# Side-chain swaps in a nanobody against a Ruminococcus YabP family protein

Target, a YabP family protein from Ruminococcus (possibly a single domain): MDFCSLSTTLHIVENRDVLVENCRRILELNDVLVRLRTGRLSIQIWGQGLTVTDLNAGGVRVSGEIRNVELTPVGA

Starting nanobody, numbered sequentially along the chain: QVQLVESGGGLVQVGGSLRLSCVVSGSYSGNADIGWYRQAPGKRREMVADIYEDDEIVYAGSVKGRFTISRDNAKKTSYLQMNNVKPEDTGVYYCRLYDGTSYWGQGTQVTVSS

Structure prediction before any mutation:
Amino acid sequence: MDFCSLSTTLHIVENRDVLVENCRRILELNDVLVRLRTGRLSIQIWGQGLTVTDLNAGGVRVSGEIRNVELTPVGA
Amino acid sequence: QVQLVESGGGLVQVGGSLRLSCVVSGSYSGNADIGWYRQAPGKRREMVADIYEDDEIVYAGSVKGRFTISRDNAKKTSYLQMNNVKPEDTGVYYCRLYDGTSYWGQGTQVTVSS
């Protein structure tokens, strides 16, 4: 089972964390932008001081000052 | 079972270089990603670099241009070349393999001294 074929769940914790479950491919990472790809979505997280840490069970945690979360369907 | 063994850690002076290795043994899915993470005292384990099963590479912004991840599939080995190291690079470095399940090594300490 490809990890990217599972449904993706996002948890936004105030303006400090975005937790992305069930898919973890990082397309771009710097202190102002994290771009993630799931099987069905491209996810762009804008902010300041951004870091990426691992979650239990293969998720991704983006931490810092979160200002914007954009979701774009893949292949739209 | 998949086992990962890191090596190459140690003491390095600011501005110096160090090469970490991770040897993978056991059986895993052919769609594996491999990466390096690090943990400084009091911090979460943070991503340093990932190389995906299709050879696409991503780096944390803090190490981009200074560190290089690579792998040798014939040797089942991943490398992290650390150049121009800074005090902020101090921490325990972990190798990770992901095939739908995360496998971690025990970690190797890197200490950057002035």

All structures and the effects of all swaps were predicted by computation rather than measured.

## Step 1

Per the model, p.Asn31Ser/p.Tyr52Met probably impaired recognition severely relative to the starting design, the first reference. In CDR1, binder Asn31 had only grazed target Asp2, whereas Tyr52 in CDR2 had rested against target Arg25 and hydrogen-bonded to the Ile26 backbone. The variant could not be placed reliably on the target and was dropped.

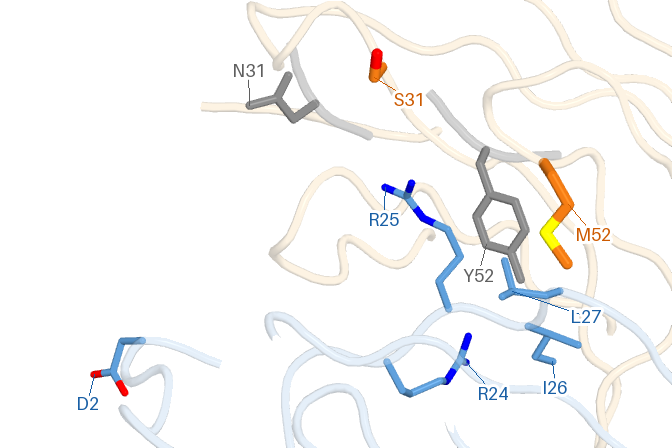
Swaps p.Asn31Ser/p.Tyr52Met near target Asp2, Arg25 and Ile26, with old side chains gray, new ones orange and target residues blue. These views use one predicted model apiece and draw its polar contacts as dashes; some don't hold up in repeat predictions, and the text doesn't count them.

## Step 2

Predicted binding by the p.Tyr52Arg variant trailed far behind that of the reference. No credible complex emerged. The swap removed the binder's ring and put a positive charge where target Arg25 had been, plausibly causing repulsion.

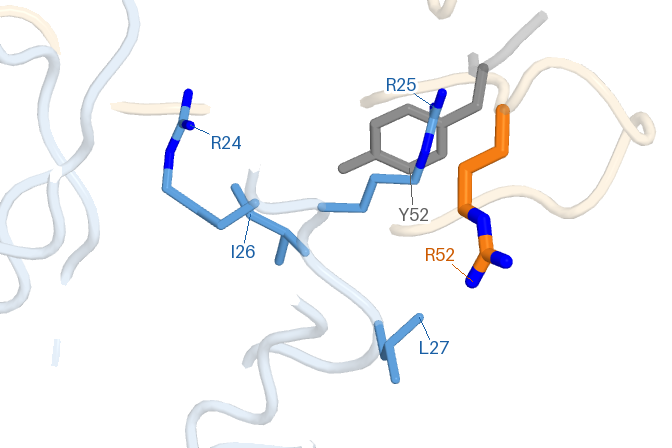
Swap p.Tyr52Arg beside target Arg24, Arg25 and Ile26.

## Step 3

Applied to the reference, p.Asp33Asn/p.Ser102Asn was predicted to be roughly binding-neutral and was not kept. Binder position 33 in CDR1 brushed target Arg24 before and after, while position 102 in CDR3 stayed at the fringe, near target Gly58. Binder Arg45 gained a salt bridge to target Asp54, and binder Tyr98 lost its packing on target Phe3.

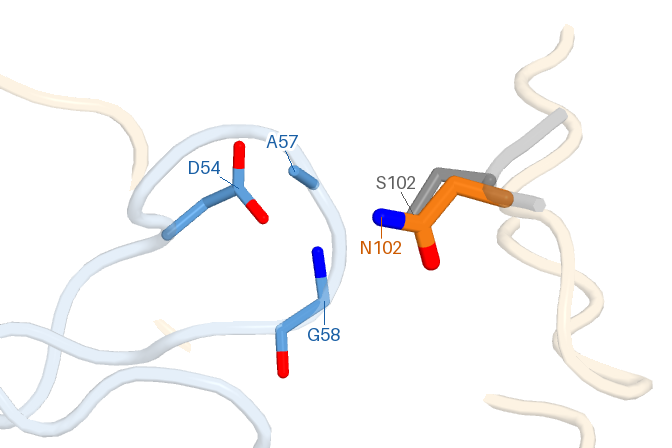
Swap p.Ser102Asn near target Asp54, Ala57 and Gly58.

## Step 4

Per the model, p.Val58Lys probably lowered affinity sharply. Binder Val58 in CDR2 had sat against target Ile26 and Glu28. Lysine might have paired with the glutamate, but no dependable pose was found, suggesting that the short, nonpolar side chain fitted better.

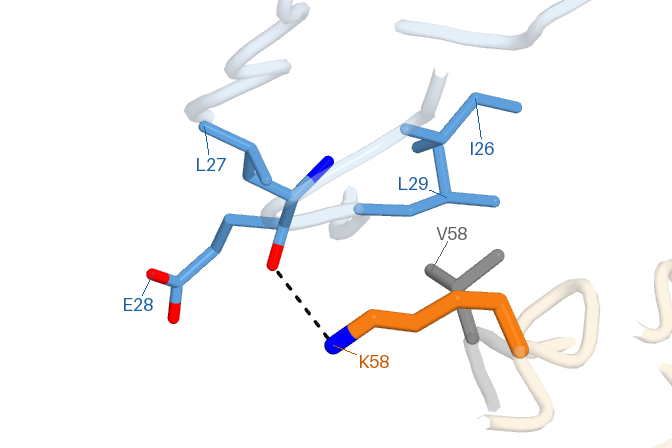
Swap p.Val58Lys beside target Ile26, Glu28 and Leu29.

## Step 5

Per the model, p.Tyr52Met alone probably impaired recognition severely. The binder again lacked a reliable placement, so this swap was enough to reproduce the loss in step 1. Methionine offered neither a flat ring against target Arg25 nor a hydrogen-bond donor for the Ile26 backbone.

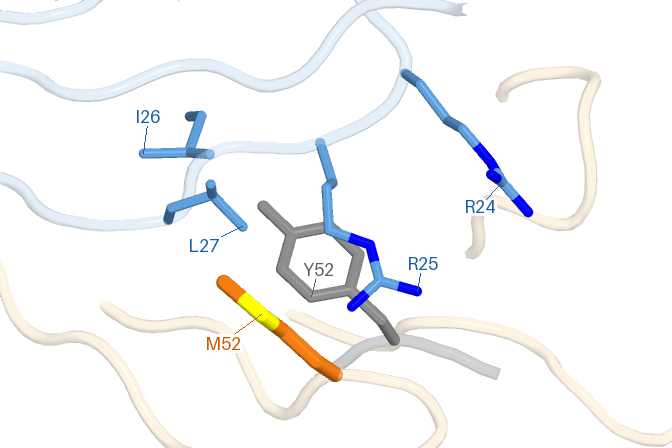
Swap p.Tyr52Met beside target Arg25, Ile26 and Leu27.

## Step 6

Computed binding by the p.Arg96Tyr variant resembled that of the reference, which stayed in place. This CDR3 position traded a glancing contact with target Gly58 for one with Arg24, and binder Tyr98 no longer leaned on target Phe3. Neither lost contact seemed essential here.

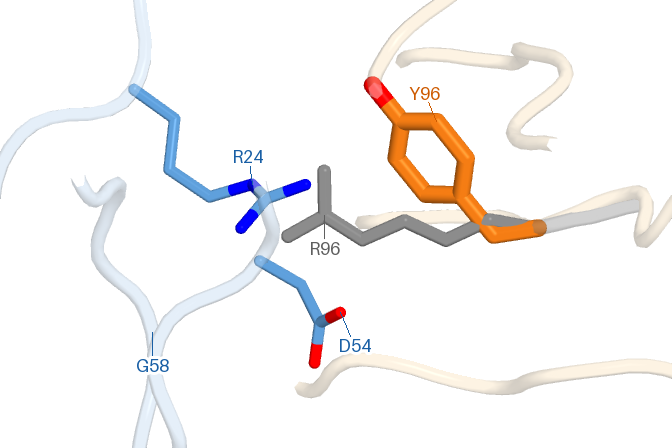
Swap p.Arg96Tyr near target Arg24, Asp54 and Gly58.

## Step 7

Applied to the reference, p.Tyr52Trp was predicted to disfavor binding strongly. Tryptophan kept an aromatic surface and a hydrogen-bond donor, yet gave no convincing pose. Its double ring may have been too bulky beside target Arg25, or may have misdirected the donor.

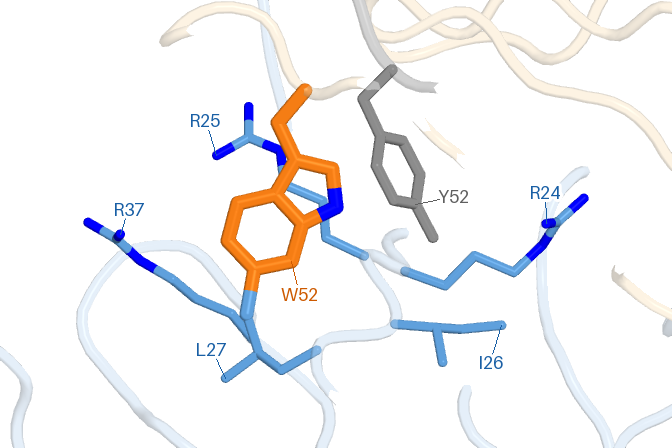
Swap p.Tyr52Trp with target Arg25, Ile26 and Arg37.

## Step 8

Per the model, p.Tyr52His probably boosted affinity, and the variant became the reference. Histidine preserved the packing on target Arg25 and the bond to the Ile26 backbone, and also reached Leu27. Binder Asp33 replaced binder Asp54 as a salt-bridge partner of target Arg25, and binder Arg45 paired with target Asp54.

The gain came despite the loss of binder Gly61's backbone bond with target Leu29 and binder Tyr98's contact with target Phe3. Taken with the methionine, arginine and tryptophan results, this suggested that the site suited a single ring able to donate a hydrogen bond, preferably a compact one.

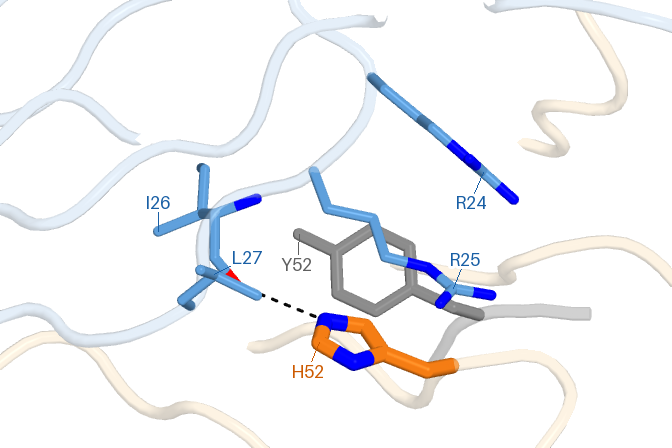
Swap p.Tyr52His beside target Arg25, Ile26 and Leu27.

## Step 9

Per the model, p.Glu53Tyr probably impaired recognition severely. Binder Glu53 in CDR2 had both packed and formed a salt bridge with target Arg25. With tyrosine, no trustworthy complex was obtained, perhaps because of the lost charge, the added bulk or both.

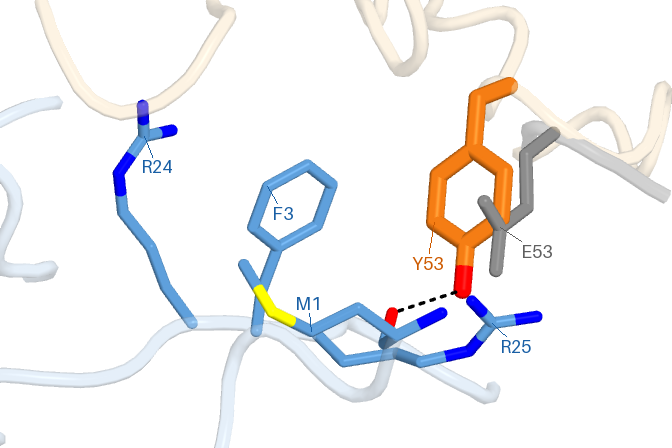
Swap p.Glu53Tyr near target Phe3, Arg24 and Arg25.

## Step 10

Predicted binding by the p.His52Tyr/p.Glu53Asp variant trailed that of the reference. Binder Asp53 kept the salt bridge to target Arg25 but not the packing, and Tyr52 missed target Leu27. The starting arrangement largely returned, with binder Asp33 and Arg45 losing their salt bridges and binder Asp54 rejoining target Arg25. Undoing step 8 could have explained the decline, although the swaps were not separated.

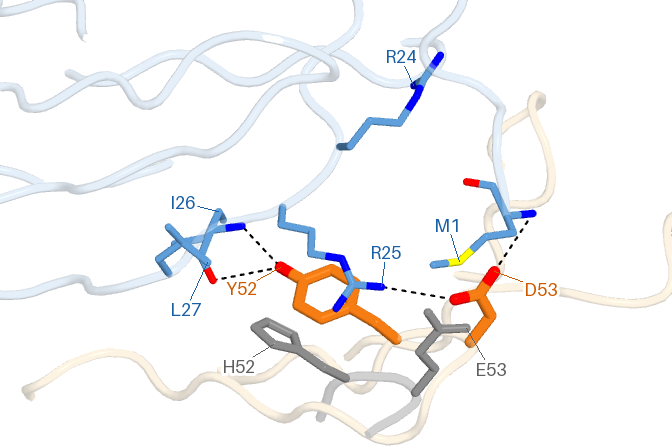
Swaps p.His52Tyr/p.Glu53Asp near target Arg25, Ile26 and Leu27.

## Step 11

Applied to the reference, p.Asp33Glu/p.Tyr59Arg was expected to disfavor binding heavily. Binder Asp33 had been paired with target Arg25, while Tyr59 in CDR2 had only skimmed target Leu29. The pose became too uncertain to interpret. Either the longer acid or the new positive charge could have been responsible.

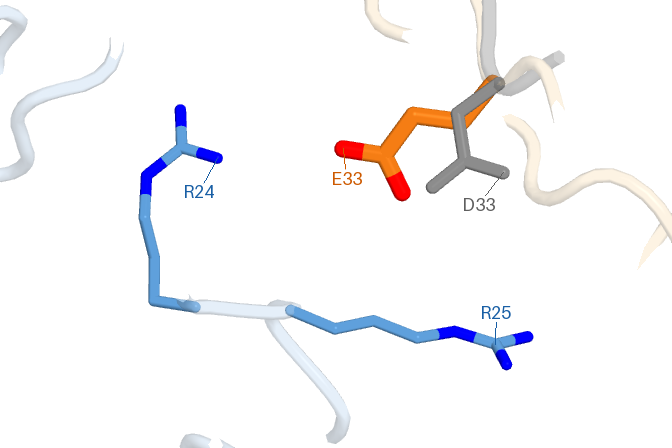
Swap p.Asp33Glu near target Arg24 and Arg25.

## Step 12

Per the model, p.Asp33Asn/p.Tyr59Thr probably lowered affinity greatly. Binder Asn33 lost the salt bridge to target Arg25, while Thr59 remained marginal at target Leu29. The binder shifted, and its Arg45 gave up both a backbone bond and a salt bridge with target Asp54. New pairings, including binder Arg44 with target Asp17, did not compensate. The same asparagine had been tolerated in step 3, but Asp33 had no salt bridge to lose then.

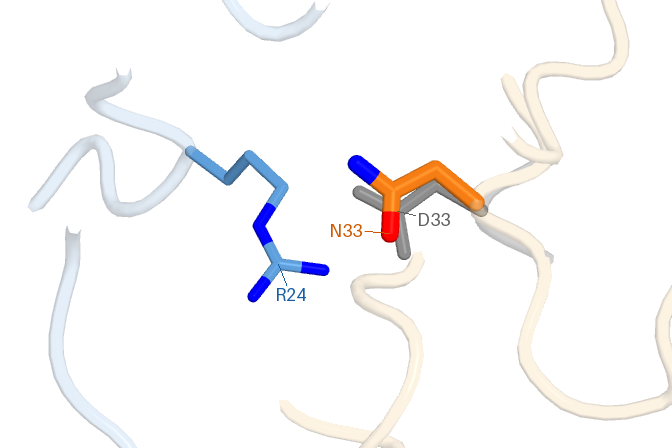
Swap p.Asp33Asn near target Arg24, with the old binder overlaid on the new pose.

## Step 13

Per the model, p.Gly100Pro/p.Thr101Asn probably enhanced recognition, and both CDR3 swaps entered the reference. Binder Gly100 had grazed target Phe3, but neither new residue touched the target consistently, and binder Arg45 lost its salt bridge to target Asp54. The contacts did not explain the gain. Proline may have stiffened the loop, but it was not tested alone.

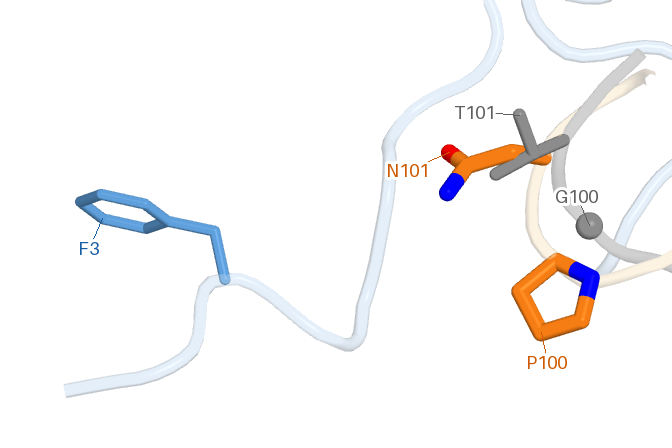
Swaps p.Gly100Pro/p.Thr101Asn near target Phe3.

## Step 14

Predicted binding by the p.His52Tyr/p.Glu53Ser variant fell far below that of the reference. Binder Tyr52 held the same contacts as histidine, while Ser53 lost the slight touch that glutamate now made with target Arg25. As in step 10, binder Asp54 replaced Asp33 at that arginine, and binder Val58 also came off target Leu29. Losing the histidine and a nearby negative charge may both have mattered.

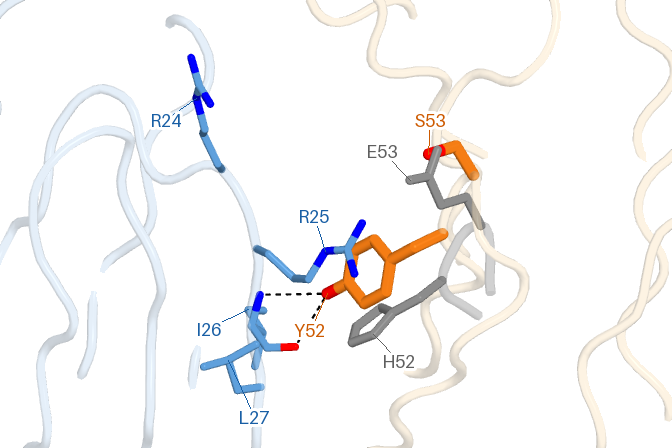
Swaps p.His52Tyr/p.Glu53Ser near target Arg25 and Ile26.

## Step 15

Applied to the reference, p.Asp50Asn was predicted to disfavor binding strongly. Binder Asp50 in CDR2 had made only slight contact with target Ile26, and the asparagine brushed target Leu55 in a shifted pose. Binder Asp33 lost target Arg25, binder Arg44 left target Arg61, and binder Arg45 lost its backbone bond with target Asp54. So large an effect from a similarly sized side chain suggested that the aspartate supported the arrangement indirectly.

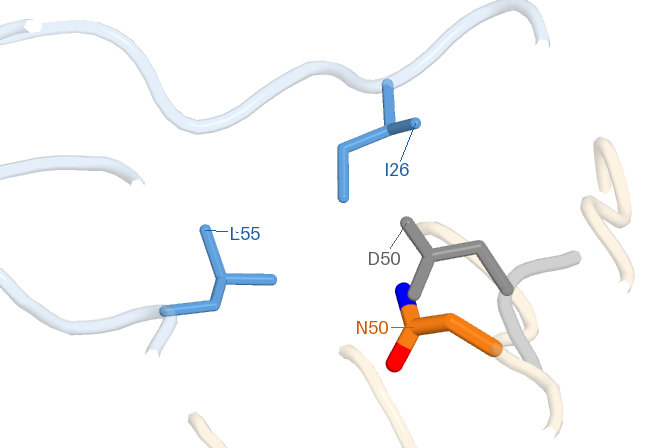
Swap p.Asp50Asn with target Ile26 and Leu55.

## Step 16

Per the model, p.Asp33Asn/p.Ser102Asp probably lowered affinity. Binder Asp102 gained packing and a hydrogen bond at the backbone of target Gly58, and binder Arg45 regained its salt bridge. However, binder Asn33 could not keep the salt bridge to target Arg25, and binder Arg96 approached the like-charged target Arg24. These costs apparently outweighed the new contacts.

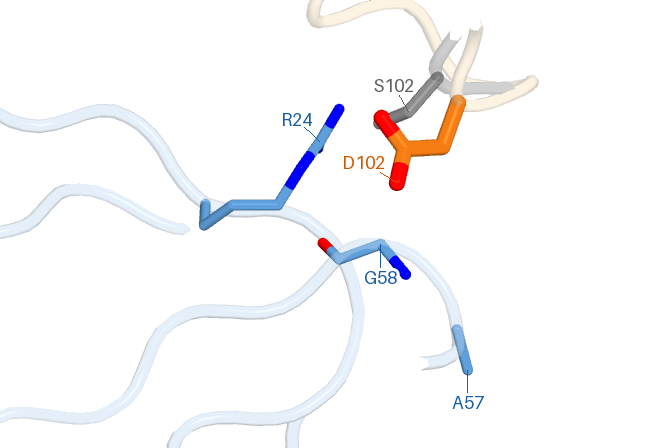
Swap p.Ser102Asp near target Arg24, Ala57 and Gly58.

## Step 17

Per the model, p.Asp33Ser/p.Arg96Gln probably impaired recognition severely. Binder Gln96, replacing a loosely engaged arginine, hydrogen-bonded to target Arg24 and the Leu55 backbone, but in a displaced pose. Binder Ser33 lost the salt bridge to target Arg25, and binder Arg45 lost its backbone bond with target Asp54. Since step 8, every variant lacking Asp33 had fared worse, though each carried a second swap.

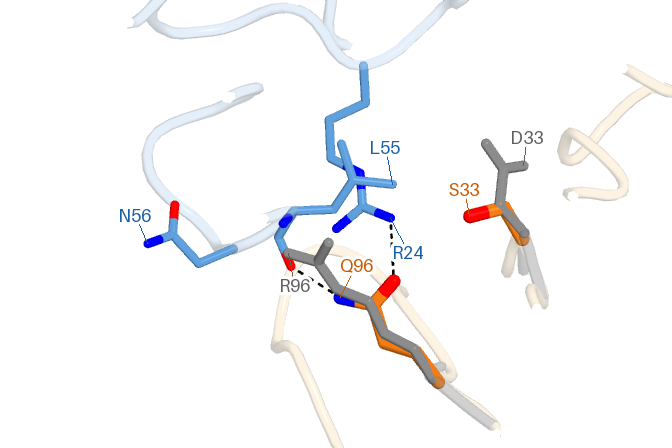
Swaps p.Asp33Ser/p.Arg96Gln near target Arg24 and Leu55, with the old binder overlaid on the new pose.

## Step 18

Predicted binding by the p.Glu53Asp/p.Ser102Gly variant far surpassed that of the reference, which it replaced. Binder Asp53 turned a glancing contact with target Arg25 into a salt bridge, while Gly102 lightly touched target Ala57 and Gly58. In the framework, binder Tyr37 gained packing on target Thr53, and Arg45 added a salt bridge and a hydrogen bond to target Asp54.

The shorter acid may have been better placed, and glycine may have let CDR3 settle. Neither swap was isolated, and Asp53 had accompanied a decline in step 10, alongside Tyr52.

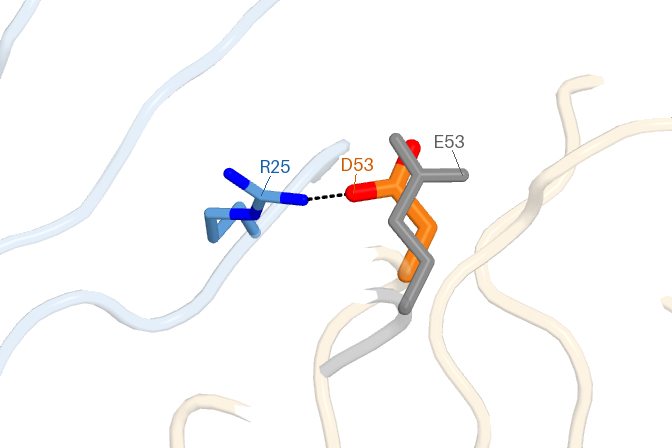
Swap p.Glu53Asp beside target Arg25.

## Step 19

Applied to the reference, p.Asp50Pro was expected to disfavor binding heavily and was dropped. The light contact with target Ile26 gave way to an unresolved pose. Proline may have distorted the binder's backbone, but like asparagine it also removed the charge, again pointing to a supporting role for Asp50.

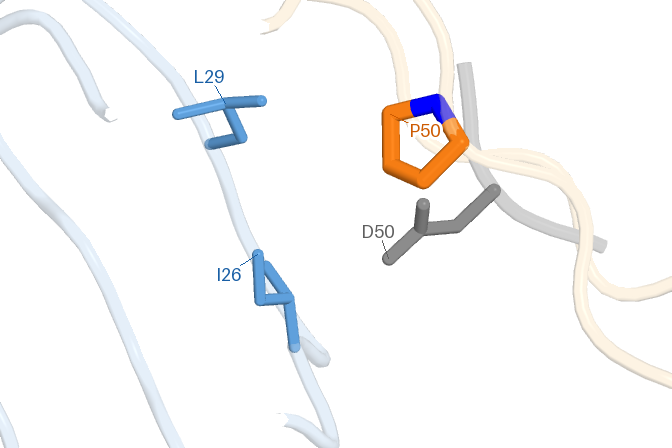
Swap p.Asp50Pro near target Ile26 and Leu29.

## What the target wanted from a binder

The best design came from step 18 and carried p.Tyr52His/p.Glu53Asp/p.Gly100Pro/p.Thr101Asn/p.Ser102Gly. It had a confidently modelled interface and was predicted to bind far better than the start.

Best design: QVQLVESGGGLVQVGGSLRLSCVVSGSYSGNADIGWYRQAPGKRREMVADIHDDDEIVYAGSVKGRFTISRDNAKKTSYLQMNNVKPEDTGVYYCRLYDPNGYWGQGTQVTVSS

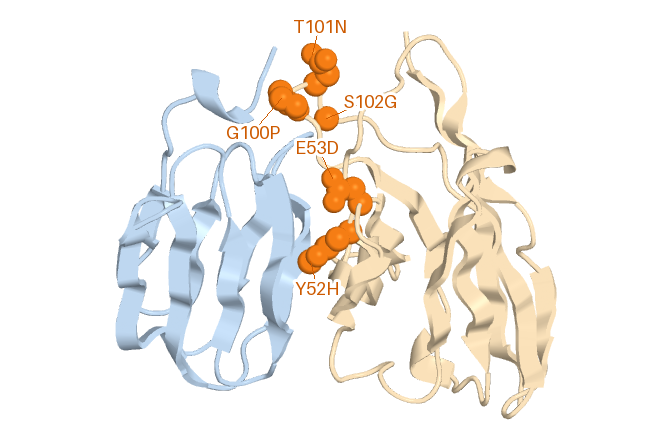
The final complex, with the target pale blue, the binder pale orange and side chains that differ from the start as orange spheres.

The predictions favored acids around target Arg25, supplied by binder Asp33 and Asp53, and a compact ring at binder position 52 that packed on that arginine and hydrogen-bonded to the Ile26 backbone. They also favored keeping binder Asp50, despite its scant contact, and the small, nonpolar Val58 against target Ile26 and Glu28.

The binder's framework, never varied, carried much of the remaining interface. Met47 lay on target Ile26, Leu29 and Val52, while Tyr37, Arg45 and Trp104 surrounded target Asp54. In CDR3, binder Arg96 bonded to the target backbone from Ala57 to Gly59, Tyr98 rested on target Arg24 and Ile26, and Pro100 now reached target Met1 to Phe3. Proline at 100, asparagine at 101 and glycine at 102 were favored only in combinations.

The predictions argued against methionine, arginine or tryptophan at binder position 52, tyrosine at 53, lysine at 58, and asparagine or proline at 50. Less directly, they argued against replacing Asp33 once it had paired with target Arg25. New contacts did not rescue any variant that shifted the pose.